# Reading a nanobody interface with a Pseudomonas cold shock domain-containing protein

Target, a cold shock domain-containing protein from Pseudomonas: MNDLLQGRVAWFDTDQAFGCILGANGVSFLLQGRHLLDPGTPPCRGQVYQFKPVYRKNAWWALQASPLLPLPDELTVGVPDDHPN

Starting nanobody (VHH): DVQLVESGGGLVQAGGSLRLSCAASGFTISNSAIYWGRQAPGKGREWVSDIAPFVDYTYYASSVKGRFTISRDNAKNTLYLQMNNLKPEDTALYYCVKYSVVGGGFYEVWGQGTQVTVSS

Predicted structure:
Amino acid sequence: MNDLLQGRVAWFDTDQAFGCILGANGVSFLLQGRHLLDPGTPPCRGQVYQFKPVYRKNAWWALQASPLLPLPDELTVGVPDDHPN
Amino acid sequence: DVQLVESGGGLVQAGGSLRLSCAASGFTISNSAIYWGRQAPGKGREWVSDIAPFVDYTYYASSVKGRFTISRDNAKNTLYLQMNNLKPEDTALYYCVKYSVVGGGFYEVWGQGTQVTVSS
Repeated sequence: MNDLLQGRVAWFDTDQAFGCILGANGVSFLLQGRHLLDPGTPPCRGQVYQFKPVYRKNAWWALQASPLLPLPDELTVGVPDDHPN
Repeated sequence: DVQLVESGGGLVQAGGSLRLSCAASGFTISNSAIYWGRQAPGKGREWVSDIAPFVDYTYYASSVKGRFTISRDNAKNTLYLQMNNLKPEDTALYYCVKYSVVGGGFYEVWGQGTQVTVSS
């Protein structure tokens, strides 16, 4: 049984379909567009995602990633708002 | 304790170059989400560039793409920003930022910054 993990999108480059999720456990995960369950809705910074954590090629990856409901204003407290996505 | 210490700022003529450093302690830079930001006087914070954890993927703000290069030295646990062809509008306090999640909250840890002033 693979445990699903939750995390928040740190950034996602929509042009290259590549980004990063910061897991609730403090571990950073790489995210590729092909690993999104709904690729028509790109991730935005601060959104909460659920994903299958996979370690390979000396990196953590977020597979089968899908959004959970975003927590409004909580994501921006003490954080600069000028980062894309 | 997470700490970020920026250095390498200064006064430079337009068209010149500077290299900024961010010495990180309390965490491992190679597996962390970390980026450069800047804040011009009287303006909001502006994102400049990210580097992905684990791999050498880099991502830049359109205003600096082609002029700035983010990199890291994992052995020194240090993040760099090479700034070429500097313009007066690049004048800002430059800081590095580590993404963090504590108790479900999304937070950033950032340093005091290093001042870059570009004269025309």

All structures and effects here came from structure prediction, and no binding was measured. Residues were numbered sequentially along each chain, not by an antibody scheme.

The site lay mainly on the target's strands. The binder's CDR2 loop covered target W11, F18 and L30, its CDR3 met target R8, L22 and R45, and its framework rested against the target loop around H83. This design was the first lead.

## 1. A33R/F54V

Binder A33 in CDR1 grazed target C20 and S28, while F54 in CDR2 lay against target S28, L30, A59 and W60. The predicted classification of this mutant was strongly affinity-reducing. No reliable pose emerged. Arginine may have crowded the interface, or valine may have covered too little of it.

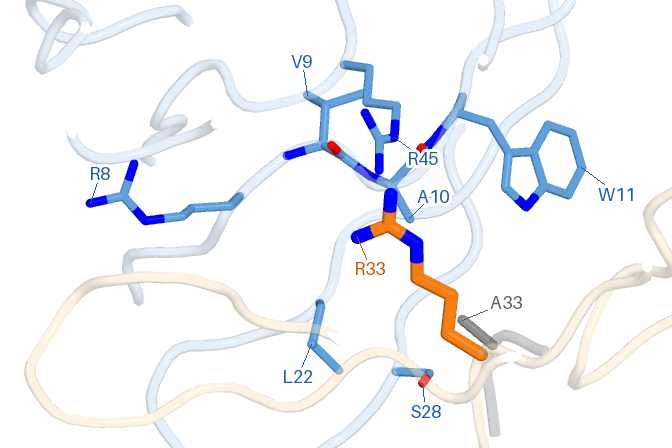
A33R laid onto the lead's pose, with the old side chain gray, the new one orange, and target residues including W11, L22 and S28 blue. Throughout, dashed lines are the polar contacts of just the one model drawn; the text follows the consensus of the predictions, so the two can differ.

## 2. Y57F

Binder Y57 in CDR2 contacted target W11, Q16 and F18 and hydrogen-bonded to D13. Incorporating Y57F was predicted to reduce affinity sharply. The variant could not be placed with confidence. Since phenylalanine lacks only the hydroxyl, the bond to D13 was probably an important anchor.

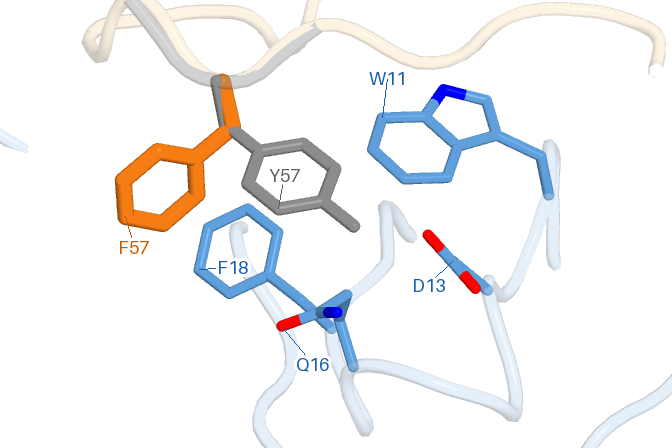
Y57F laid onto the lead's pose beside target W11, D13, Q16 and F18.

## 3. V55T

Binder V55 in CDR2 nestled against target F18 and L30. Should the binder carry V55T, its affinity was expected to fall steeply. The binding mode became uncertain. Threonine has nearly valine's shape, so the likely cost was a hydroxyl facing a hydrophobic patch.

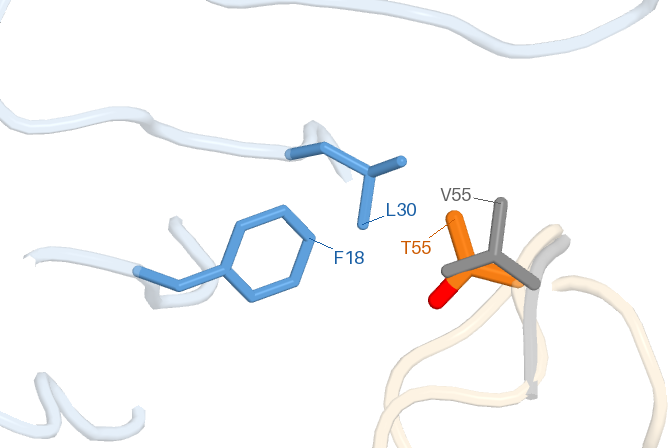
V55T laid onto the lead's pose beside target F18 and L30.

## 4. Y57N/F106L

Binder Y57 bonded to target D13, and F106 in CDR3 touched target R8, A10, L22 and R45. The prediction classed Y57N/F106L as strongly affinity-reducing. No dependable complex formed in the model. Removing either aromatic ring could have been responsible.

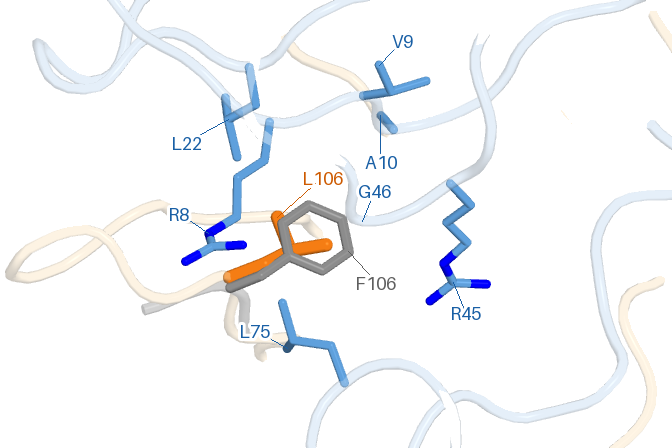
F106L with target residues including R8, A10, L22 and R45.

## 5. F54L/Y59W

In CDR2, binder F54 covered the patch around target L30 and W60, and binder Y59 touched target W11, D13 and P84. Incorporating F54L/Y59W greatly reduced predicted affinity. With no trustworthy pose, a lost ring at 54 and excess bulk at 59 remained equally possible causes.

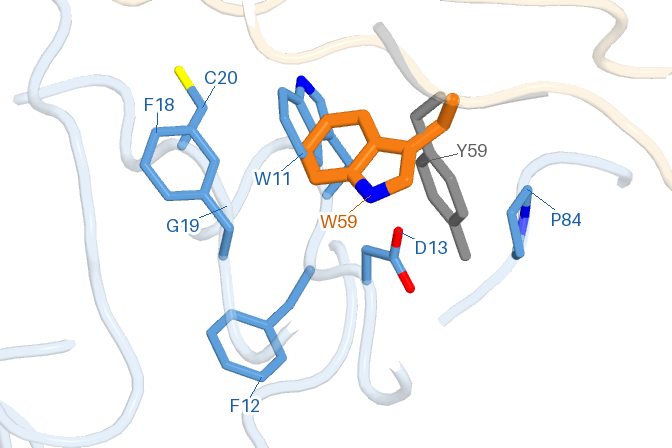
Y59W laid onto the lead's pose near target W11, D13, F18 and P84.

## 6. G105V

Binder G105 in CDR3 had no lasting target contact. With G105V, affinity was expected to hold about steady, and the starting design remained the current lead. The valine reached target V77 and binder V101 met target A24, but losses included hydrogen bonds to target H83 and R8. These changes may have cancelled out.

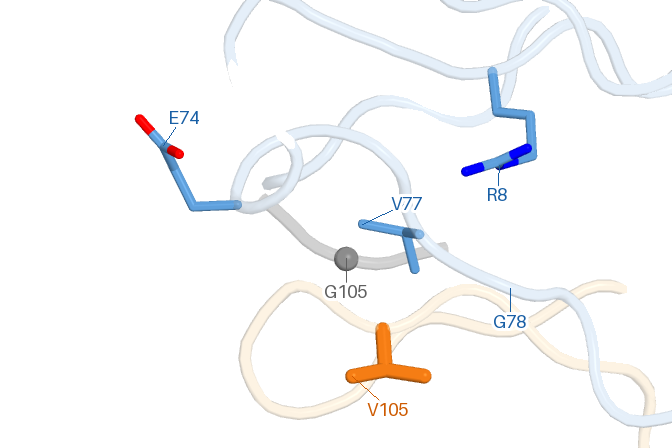
G105V with target R8, E74, V77 and G78.

## 7. V102R/F106W

In CDR3, binder V102 made no persistent contact, while F106 lay against target R8, A10, L22 and R45. This mutant's predicted classification was affinity-enhancing, and it became the current lead. Binder R102 found no steady partner, and W106 touched target R8 and L22. A larger ring might have suited that surface, but the contacts did not explain the gain or assign it to either substitution.

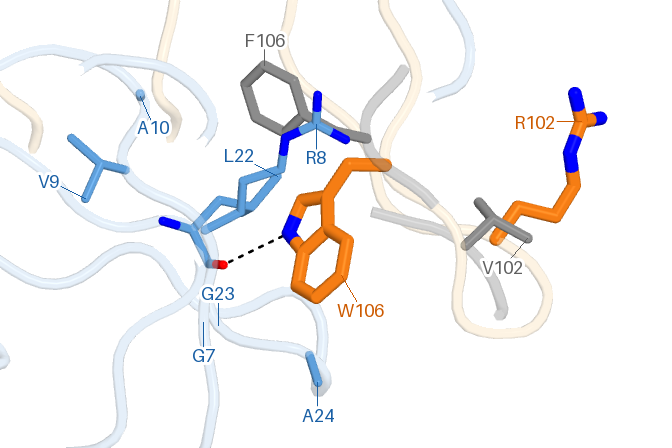
V102R/F106W with target residues including R8, A10 and L22.

## 8. S100P/W106F

Binder S100 in CDR3 brushed target L22, and binder W106 rested on target R8 and L22. Incorporating S100P/W106F was predicted to cut affinity severely. No convincing pose remained. Because F106 had supported a pose in the starting design, proline's restriction of the loop backbone was a plausible, though unisolated, cause.

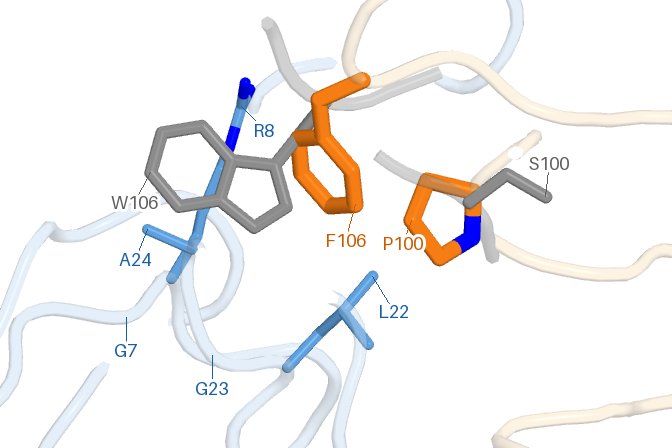
S100P/W106F laid onto the lead's pose near target R8, L22 and A24.

## 9. N31T/Y99D

Binder N31 in CDR1 only skimmed target S28. Binder Y99 in CDR3 touched target A10 and L22 and hydrogen-bonded to R45. Should the binder carry N31T/Y99D, its affinity was expected to rise, and both substitutions joined the current lead.

Binder T31 made a backbone hydrogen bond with target S28, and D99 formed a salt bridge with target R45. A carboxylate plausibly suited that positive charge better than a neutral hydroxyl, although either substitution could have contributed.

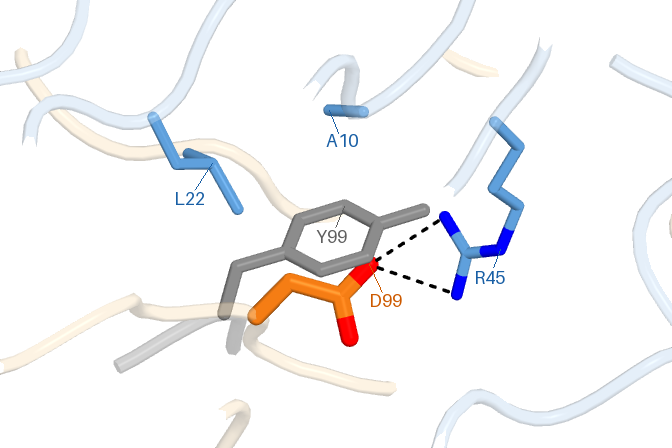
Y99D with target A10, L22 and R45.

## 10. D99F/W106F

Binder D99 paired with target R45, and W106 now spanned target R8, V9, L22, R45 and V79. The prediction classed D99F/W106F as affinity-reducing. F99 leaned on target A10 and R45 without a salt bridge, while F106 kept only target R8 and L22. Lost charge pairing, reduced coverage or both probably mattered.

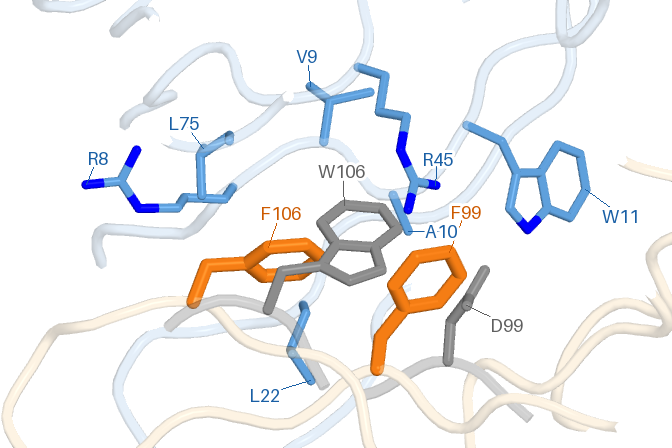
D99F/W106F with target residues including R8, A10, L22 and R45.

## 11. D99Y/W106F

This variant also replaced binder D99, the partner of target R45, and binder W106, which lay across target R8 and L22. Incorporating D99Y/W106F lowered predicted affinity. Y99 hydrogen-bonded to target R45, and F106 touched target R8, L22 and V79. Since T31 and R102 were retained, the comparison suggested that D99, W106 or both contributed to the lead's advantage.

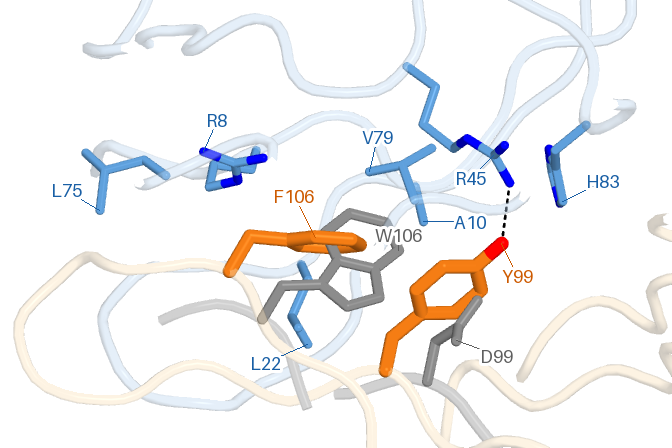
D99Y/W106F with target residues including R8, L22, R45 and V79.

## 12. D50S/Y57S

In CDR2, binder D50 hydrogen-bonded to target W11 and H83, while Y57 bonded to target D13 and covered W11, Q16 and F18. With D50S/Y57S, affinity was expected to fall sharply. The pose shifted: S50 touched target W11 without the hydrogen bonds, and S57 had no stable partner. Serine was probably too short at one or both positions.

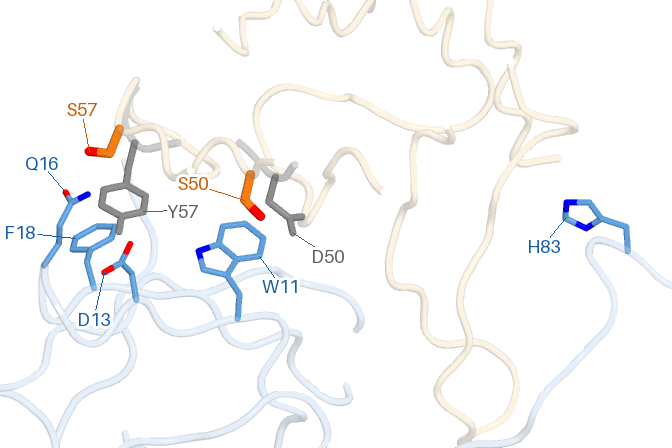
D50S/Y57S with target W11, D13, Q16, F18 and H83.

## 13. Y59F

In the current lead, binder Y59 touched target W11, F12 and D13 and hydrogen-bonded to N85. The predicted classification of Y59F was affinity-reducing. The ring still lay against target W11 and D13, and reached Q16 and F18, but could not bond to N85. Binder Y57 also lost its bond to target D13. Packing apparently could not replace these polar links.

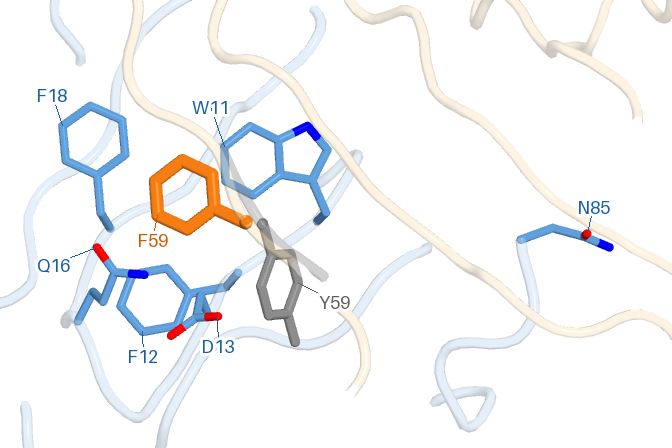
Y59F with target residues including W11, D13, F18 and N85.

## 14. G103I

Binder G103 in CDR3 shared a backbone-to-backbone hydrogen bond with target A24. Incorporating G103I was predicted to reduce affinity. Isoleucine made no lasting contact, and binder V101 moved from target R8 and G23 to A24. Glycine may have allowed a backbone shape that a branched side chain resisted.

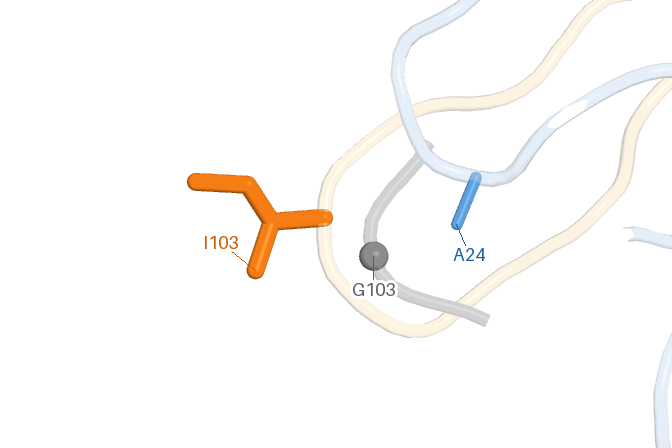
G103I with target A24.

## 15. Y59R

Binder Y59 lay against target W11, F12 and D13 and bonded to N85. Should the binder carry Y59R, its affinity was expected to rise, and this variant became the current lead. Arginine stayed against target W11 and hydrogen-bonded to the backbone of N85. Its long side chain probably combined packing with the hydrogen bonding that phenylalanine could not offer, and its positive charge may have suited the tryptophan ring.

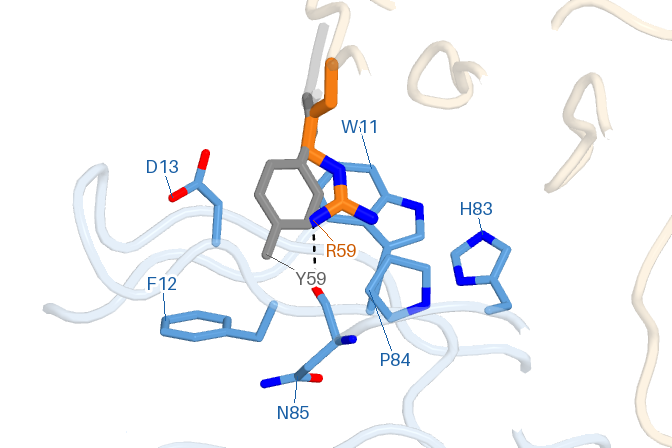
Y59R with target residues including W11, D13 and N85.

## 16. F54G/R59Y

Binder F54 covered target S28, L30, A59 and W60, while binder R59 linked target W11 and N85. The prediction classed F54G/R59Y as strongly affinity-reducing. No credible pose was found. Earlier leads had held a pose with Y59, so removal of the F54 ring was the likelier cause, though it was never tested alone.

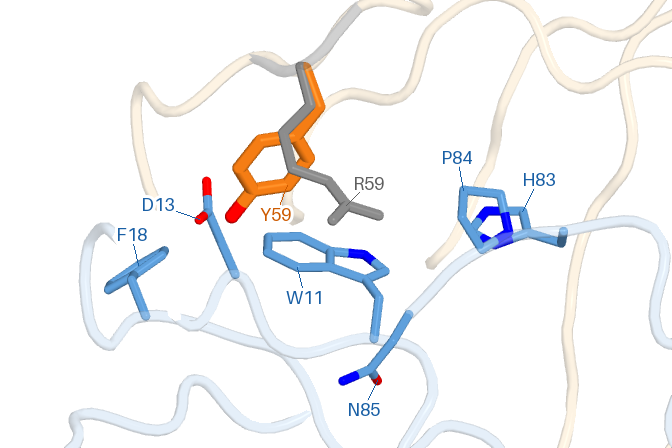
R59Y laid onto the lead's pose near target W11, D13 and N85.

## What the predictions favored

The best design was variant 15, carrying N31T/Y59R/Y99D/V102R/F106W. Its interface was modelled with confidence, and it was predicted to bind far better than the start.

Final sequence: DVQLVESGGGLVQAGGSLRLSCAASGFTISTSAIYWGRQAPGKGREWVSDIAPFVDYTRYASSVKGRFTISRDNAKNTLYLQMNNLKPEDTALYYCVKDSVRGGGWYEVWGQGTQVTVSS

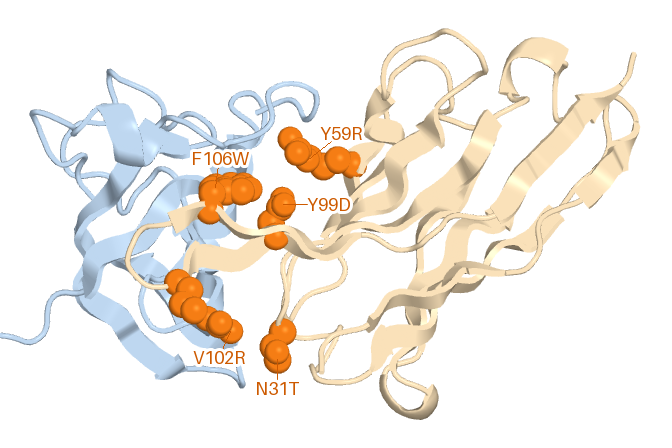
The final complex, with the target pale blue, the binder pale orange and side chains that differ from the start as orange spheres.

The clearest lessons came from single substitutions. In CDR2, the predictions favored nonpolar V55 against target F18 and L30, tyrosine at 57 to bond with target D13, and arginine at 59 to connect target W11 and N85. In CDR3, they favored glycine at 103 beside target A24.

Paired substitutions gave less direct support for aromatic F54 over target L30 and W60, D50 bonding to target H83, T31 beside target S28, acidic D99 facing target R45, and the broad W106 ring across target R8 and L22. Binder R102 was carried along with no evident contact role.

The predictions argued against adding polarity at binder position 55, replacing tyrosine with phenylalanine at 57 or 59, and adding bulk at 103. More tentatively, they disfavored smaller residues at 54 or 106, arginine at 33 and proline at 100.